The target is an acyl carrier protein from Micromonosporaceae, or possibly one domain of it. The binder is a 124-residue nanobody, numbered sequentially rather than by an antibody scheme.

Target sequence: MDEIEQMVRQVCAEALGRDDVGPTDDLVDAGLDSSLTIEVITRLQMQYGVDVLDEFFVEPTVAHLARAIQERSLPSTEG

Starting nanobody: QVQLQESGGGLVQAGGSLRLSCAASGRISDSFYIGWFRQAPGKEREFVATVNWARGRTVYADFVKGRFTLSRDNAKNMVYLQMNSLKPEDTAVYYCGAADFLYYGGGYRLYDYWGQGTQVTVSS

The two are predicted to dock like this:
């Protein structure tokens, strides 16, 4: 589990008011509604400079969002 | 309230192409995502591609990038899925789904609006 995935999990858990969110759990099923999702995406954009709203609508999971951030946040970090 | 109607499915040989259409009616706003999902018999429904209505950005599942292209016609409220280089494993019922970013969460589902599905069958 990398630092980006841990941060995404933490941001989601804080928005949901819970800390039992697993990396493959469906965040919408876990309770992330539209306003909480805006909060999560905005906080991740502030932290990493990447807007992952589109990726949320692909798969609303911690793991998927974290992968999207890893691939887009810093071109040299994947090298 | 949004209604979705798929068309364009059918039987095609492996390596062939099909173009699926989704006609959206009702109030489509800038907060909508409209996309395609598919479900093969005995399997869970899986994401194929979606478009952010306001920005026109498209996102694809890893397995379909390079073979399928999602496009839209804002004037007609149409979304298209051009499917090229089709394989037998692409055989499924393809569903058009829509989500309103501002008003989801009440049903514990991200995509709340669905069409009836259109069958795509790819023979070898």
């Amino acid at each position: 589990m990398d630092e980006i995935e841990q941060m995404v999990r933490q941001v989601c858990a804080e928005a949901l008011g819970r800390d039992d969110v697993g990396p493959t759990d469906d965040l919408v099923d876990a309770g992330l509604d539209s306003s909480l999702t805006i909060e999560v995406i905005t906080r991740l954009q502030m932290q990493y400079g990447v807007d992952v709203l589109d990726e949320f609508f692909v798969e609303p999971t911690v793991a998927h969002l974290a992968r999207a951030i890893q691939e887009r946040s810093l071109p040299s970090t994947e090298g | 309230q949004v209604q979705l109607q798929e068309s364009g499915g059918g039987l095609v040989q492996a390596g062939g192409s099909l173009r699926l259409s989704c006609a959206a009616s009702g109030r489509i706003s800038d907060s909508f995502y409209i996309g395609w999902f598919r479900q093969a018999p005995g399997k869970e429904r899986e994401f194929v591609a979606t478009v952010n209505w306001a920005r026109g950005r498209t996102v694809y599942a890893d397995f379909v990038k390079g073979r399928f292209t999602l496009s839209r016609d804002n004037a007609k409220n149409m979304v298209y899925l051009q499917m090229n280089s089709l394989k037998p494993e692409d055989t499924a019922v393809y569903y058009c789904g829509a989500a309103d970013f501002l008003y989801y969460g009440g049903g514990y589902r991200l995509y709340d609006y669905w069409g009836q599905g259109t069958q795509v069958t790819v023979s070898s």

The site is mostly helical, taking in the target's Val28, Asp29, Ser34, Thr37, Ile38 and the stretch from Leu53 to Val58, with loop residues such as Asp33 and Pro60 alongside. Every structure and binding outcome here is a computer prediction, not a measurement. Each mutant is built from the reference, the best design so far, and compared with it. All swaps are in the binder.

Problem 1. Would ordering N52Y/L102F give me a better predicted binder than I have now?

Solution. No, a worse one. In the reference, Asn52 in CDR2 hydrogen-bonds to the target's Asp54, and the backbone of Leu102 in CDR3 bonds to target Ser34. The mutant cannot be placed reliably. Either aromatic ring might crowd its neighbours, but their effects cannot be separated.

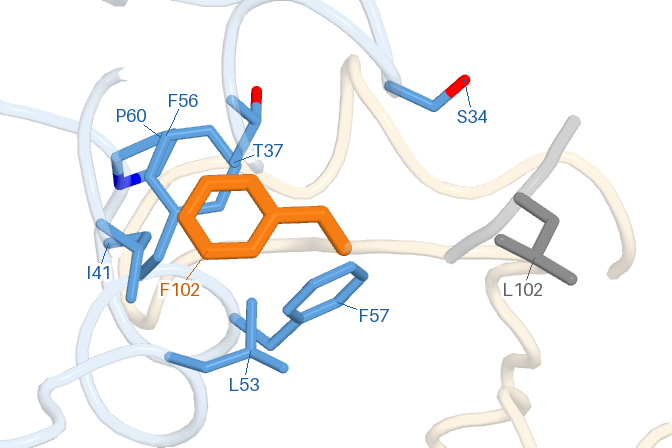
L102F laid onto the earlier design's pose near target Ser34, Thr37 and Phe57, with the old side chain gray, the new one orange and target residues blue. In every panel, a dashed line is a polar contact in that particular model; the description keeps to bonds found in a majority of the models.

Problem 2. Is modelled binding worse or better with L110M?

Solution. Neither; it is essentially unchanged. Leu110 in CDR3 rests against the target's Val28, Phe56, Phe57 and Pro60, and methionine reaches the same residues. This greasy patch seems to accept either nonpolar chain. Leucine stays.

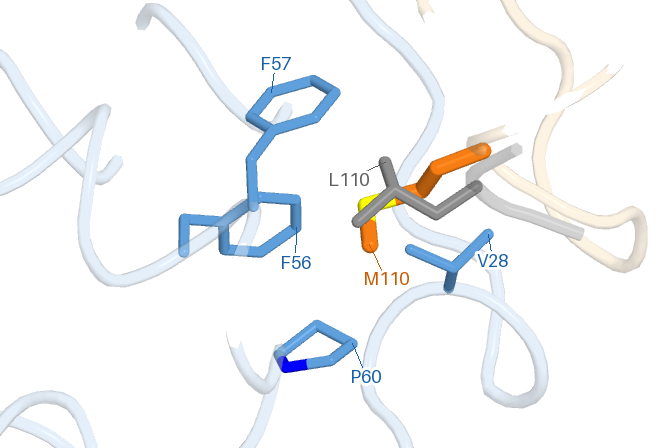
L110M beside target Val28, Phe56, Phe57 and Pro60.

Problem 3. Could you tell me whether F101L is predicted to hurt the interaction?

Solution. No, it probably stays the same. Phe101 in CDR3 lies against target Thr37, Ile38, Leu53 and Phe57. Leucine keeps Leu53 and Phe57 and adds a backbone hydrogen bond to target Ser34. Elsewhere, the binder's Asn52 loses target Asp54 and its Tyr104 loses target Phe57. Gains and losses may cancel, and the swap is not kept.

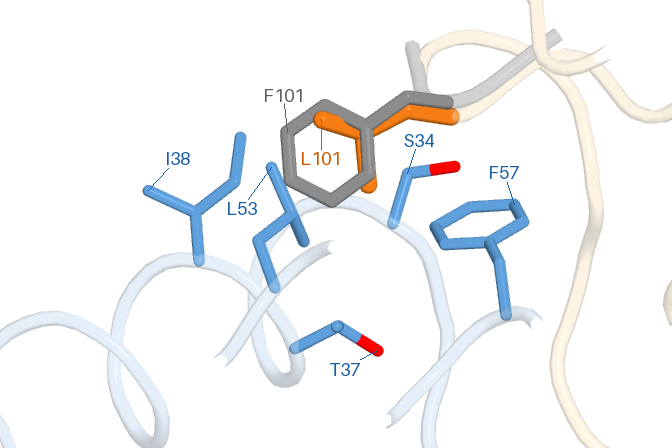
F101L among target Ser34, Thr37, Ile38, Leu53 and Phe57.

Problem 4. How does N52T/F101I stack up against the reference on predicted binding?

Solution. Behind it, with no dependable pose. Threonine may be too short to reproduce Asn52's bond to target Asp54, and isoleucine, branched near the backbone, may fit badly against target Leu53 and Phe57. Neither swap can be blamed alone.

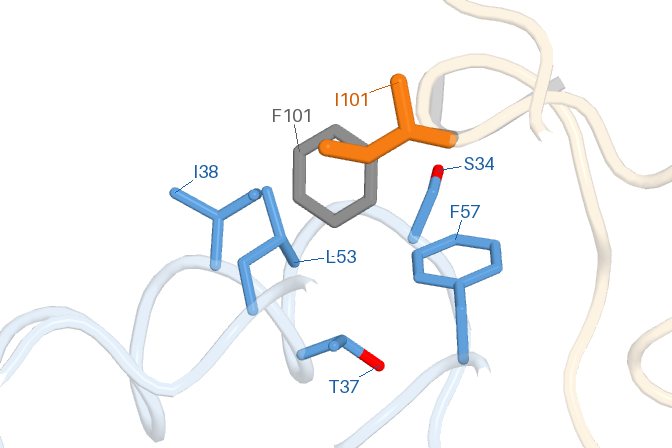
F101I near target Thr37, Ile38, Leu53 and Phe57.

Problem 5. Is computed binding impaired by Y104L?

Solution. Not at all; it is enhanced. Tyr104 in CDR3 spreads over target Val28, Asp33, Ser34, Phe56 and Phe57 and hydrogen-bonds to Thr37. Leucine keeps only Asp33, Ser34 and Phe57, but its backbone now bonds to Ser34, as does that of the binder's Phe101. The smaller side chain probably lets the loop settle closer. This mutant becomes the reference.

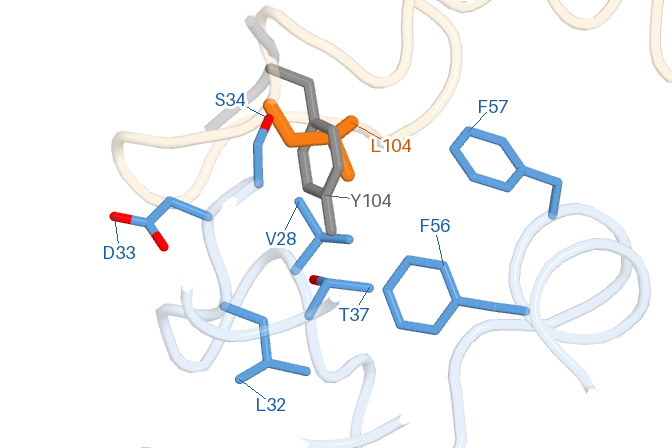
Y104L beside target Asp33, Ser34, Thr37 and Phe57.

Problem 6. With Leu104 in place, would ordering F101L give me a better predicted binder?

Solution. Yes, a better one, and it is carried forward. Leucine now keeps everything phenylalanine has: the backbone bond to target Ser34 and the contacts with Thr37, Ile38, Leu53 and Phe57. Those contacts do not explain the gain, but the contrast with Problem 3 suggests that the fit here depends on binder position 104.

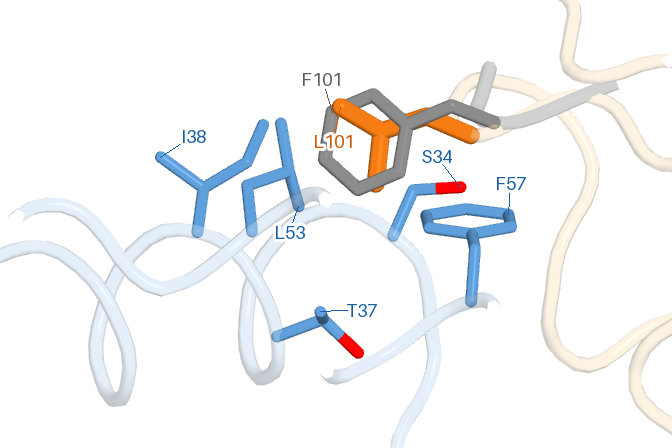
F101L with target Ser34, Thr37, Ile38, Leu53 and Phe57.

Problem 7. Is predicted binding worse or better with Y103P?

Solution. Far worse, and the mutant finds no trustworthy pose. In the reference, the backbone of Tyr103 in CDR3 hydrogen-bonds to target Ser34. Proline lacks an amide hydrogen and restricts the backbone, so it plausibly disrupts this part of the loop.

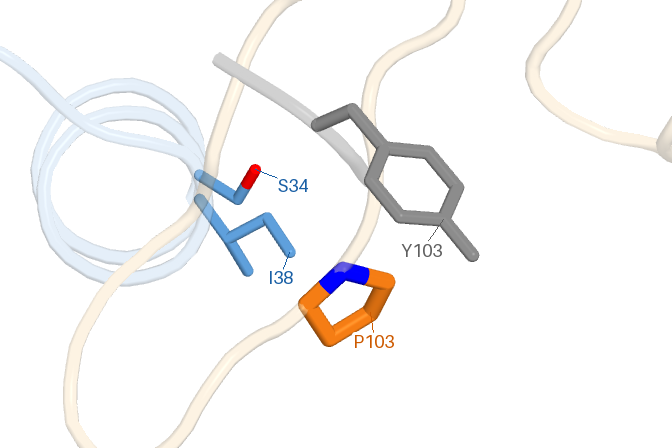
Y103P laid onto the earlier design's pose near target Ser34 and Ile38.

Problem 8. Could you tell me whether L110Q is expected to hurt the interaction?

Solution. Yes, it likely hurts badly. Leu110 covers target Val28, Phe56, Phe57 and Pro60, whereas the mutant's placement is uncertain. Glutamine is close in size to the tolerated methionine, which points to its polar amide as the trouble on this nonpolar surface.

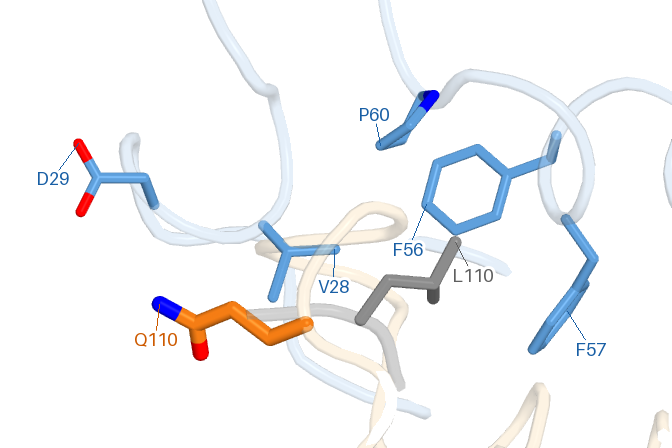
L110Q laid onto the earlier design's pose near target Val28, Phe56, Phe57 and Pro60.

Problem 9. How does G107D compare with the reference on modelled binding?

Solution. Far behind it, without a reliable pose. Gly107 in CDR3 only grazes target Val28. The loop may need glycine's flexibility, or the added negative charge may be repelled by this acidic target.

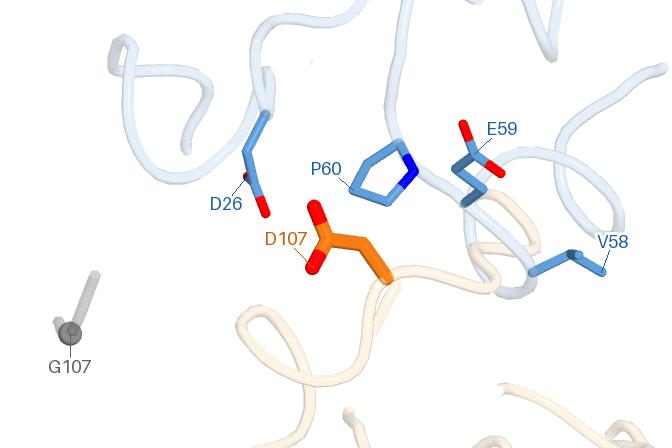
G107D laid onto the earlier design's pose near target Asp26, Val58, Glu59 and Pro60.

Problem 10. Is predicted binding impaired by L102S?

Solution. Yes, severely. Serine retains Leu102's backbone bond to target Ser34, but the neighbouring Tyr103 loses its own. Leucine's side chain may help hold the loop in shape, though the contacts only partly explain so large a drop.

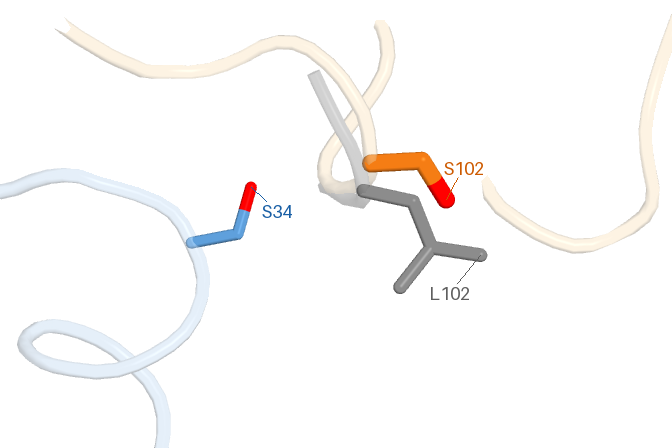
L102S next to target Ser34.

Problem 11. Would ordering L101H give me a better predicted binder?

Solution. No, a much worse one. Histidine keeps the backbone bond to target Ser34 and touches Leu53 and Phe57, but gives up Thr37 and Ile38. The binder's Leu104 also leaves target Thr37, and a new backbone bond from Gly107 to target Val28 does not compensate. Since both phenylalanine and leucine serve here, histidine's polarity is the likely fault.

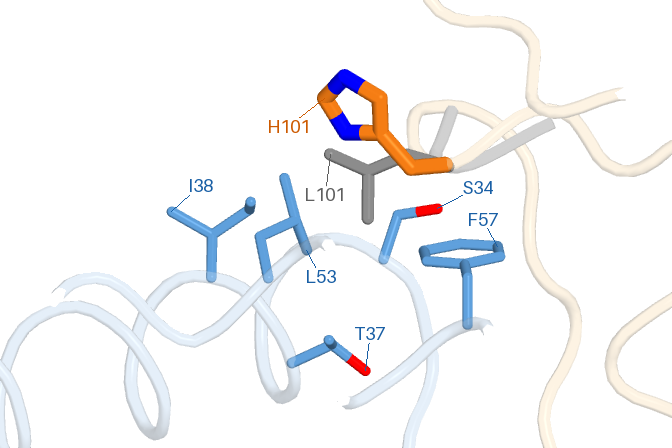
L101H among target Thr37, Ile38, Leu53 and Phe57.

Problem 12. Is computed binding worse or better with L110P?

Solution. Much worse. Proline retains target Phe57 but loses Val28, Phe56 and Pro60, and the binder's Asn52, Tyr103 and Tyr111 lose hydrogen bonds to the target. Binder Arg109 gains salt bridges to target Asp26 and Asp29, and Leu104 reaches target Phe56, yet these fail to rescue what looks like a distorted loop.

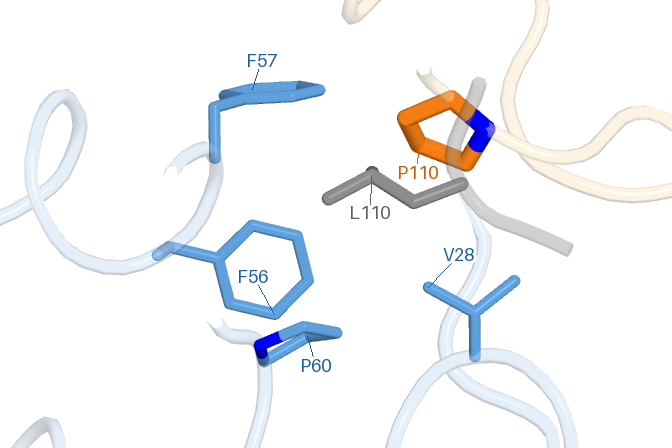
L110P beside target Val28, Phe56, Phe57 and Pro60.

Problem 13. Could you tell me whether T50P is predicted to hurt the interaction?

Solution. Yes, probably a great deal, and no convincing complex emerges. Thr50, at the start of CDR2, merely brushes target Phe57 and Val58. Proline may therefore do its damage by disturbing the strand that supports the binding loops.

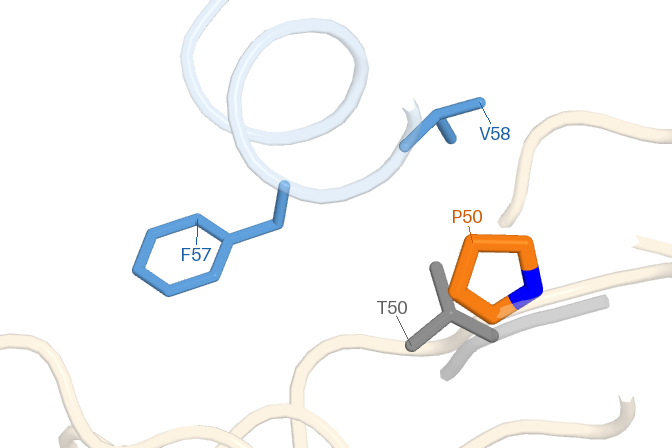
T50P near target Phe57 and Val58.

Problem 14. How does Y33I stack up against the reference on predicted binding?

Solution. Far behind it, with its pose in doubt. The binder's Tyr33 in CDR1 hydrogen-bonds to target Asp54 and leans on both Asp54 and Phe57. Isoleucine has neither the hydroxyl nor the flat ring, and both may matter where a charged and an aromatic residue meet.

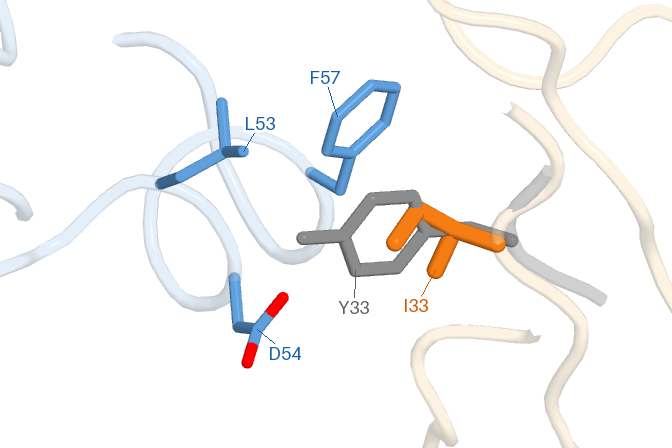
Y33I near target Leu53, Asp54 and Phe57.

Problem 15. Is modelled binding impaired by L102D/R109W?

Solution. Yes, it is impaired. Asp102 preserves the backbone bond to target Ser34. In CDR3, Arg109 only skims target Val28, whereas tryptophan lies against Asp26, Glu59, Pro60 and Thr61. Despite that extra contact, the pair makes the binder more negative against an acidic target and removes Leu102, either of which could be costly.

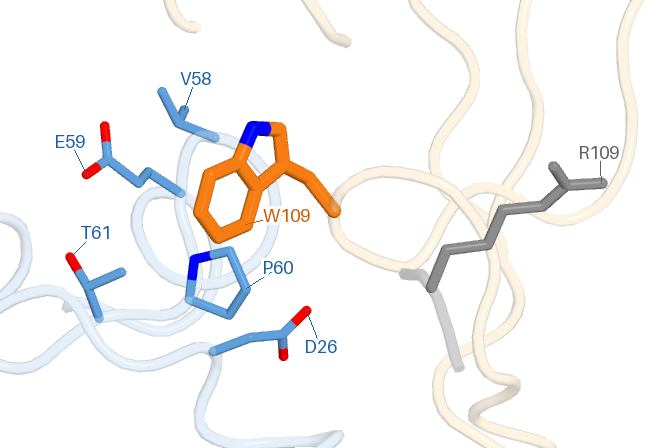
R109W, with the old binder laid onto the new pose, near target Asp26, Glu59, Pro60 and Thr61.

Problem 16. Would ordering Y108W give me a better predicted binder?

Solution. No, a worse one. At this CDR3 position, both tyrosine and tryptophan make only glancing contact with target Val28 and Asp29. The contacts do not explain the loss, though extra bulk may hinder the loop.

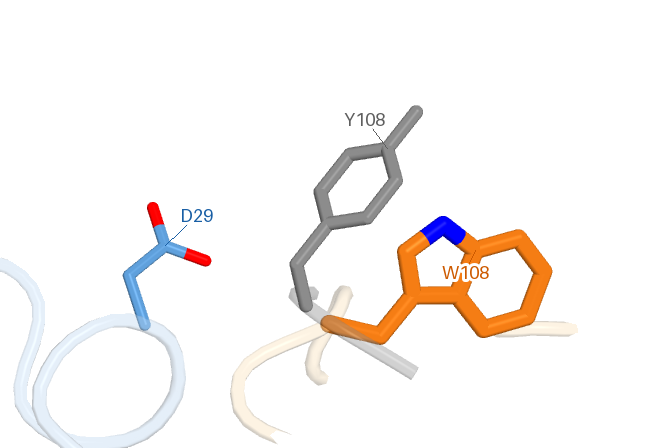
Y108W near target Asp29.

Problem 17. Is predicted binding worse or better with G105N/Y108S?

Solution. Better, and both swaps enter the reference. Gly105 in CDR3 grazes target Leu32 and Asp33, while asparagine grazes Val28 and Leu32. Ser108 turns tyrosine's faint contact into a backbone-to-backbone hydrogen bond with target Asp29, and the binder's Gly107 forms another with target Val28. Less bulk at 108 may let the main chains meet, but neither swap is tested alone.

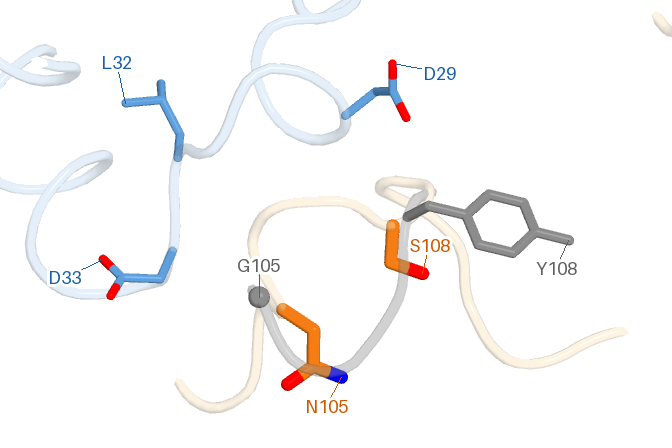
Y108S and G105N beside target Asp29, Leu32 and Asp33.

Problem 18. Could you tell me whether R55S is expected to hurt the interaction?

Solution. No, it should actually help, and it is kept. Arg55 in CDR2 forms a salt bridge with target Asp51 in the starting design, but has no stable partner in the current reference. Serine has none either, so the contacts leave the gain unexplained.

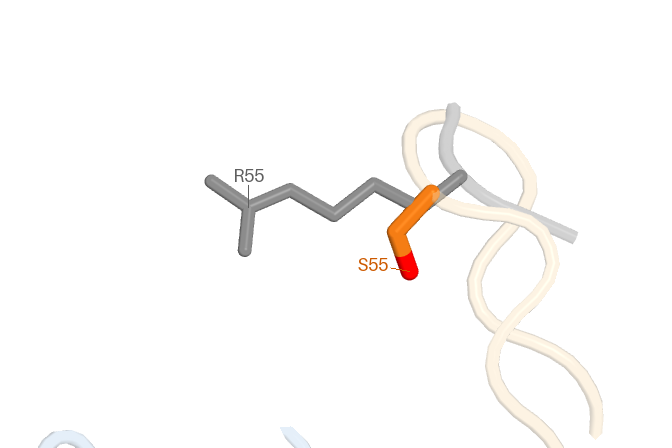
R55S, with no target residue close enough to be drawn.

The best design overall carries R55S/F101L/Y104L/G105N/Y108S. It is predicted to bind far better than the starting nanobody, and its modelled interface is confident.

Final nanobody: QVQLQESGGGLVQAGGSLRLSCAASGRISDSFYIGWFRQAPGKEREFVATVNWASGRTVYADFVKGRFTLSRDNAKNMVYLQMNSLKPEDTAVYYCGAADLLYLNGGSRLYDYWGQGTQVTVSS

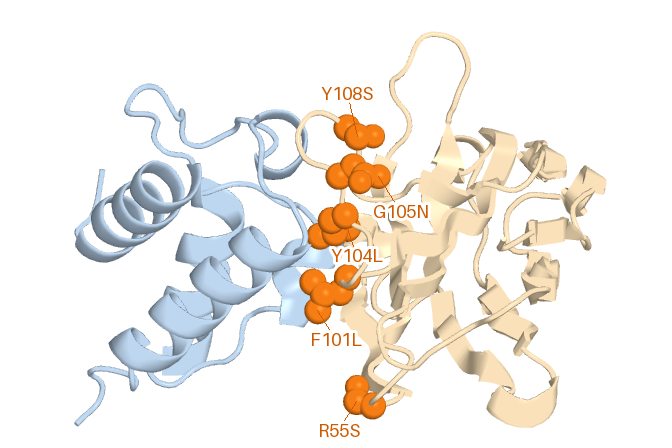
The whole final complex, with the target pale blue, the binder pale orange and the side chains that differ from the start as orange spheres.

The predictions favor a binder that surrounds the target's Phe57 with nonpolar side chains. Leucine suits binder positions 101 and 104, in that combination, and leucine or methionine suits 110. The binder's Ala99 and Tyr111 also meet Phe57, while its Phe47 and Val59 cover target Val58. Target Asp54 is held by the binder's Tyr33, Asn52 and Arg57, the last also pairing with target Glu55.

They also favor close backbone contact: binder residues 101 to 104 bond to target Ser34, and Gly107 and Ser108, with Asn105 present, bond to target Val28 and Asp29. Leucine is best retained at binder position 102, and serine is preferred to arginine at 55. The binder changes to avoid are polar side chains at 101, 102 or 110, proline at 50, 103 or 110, aspartate at 107, tryptophan at 108 and isoleucine in place of Tyr33.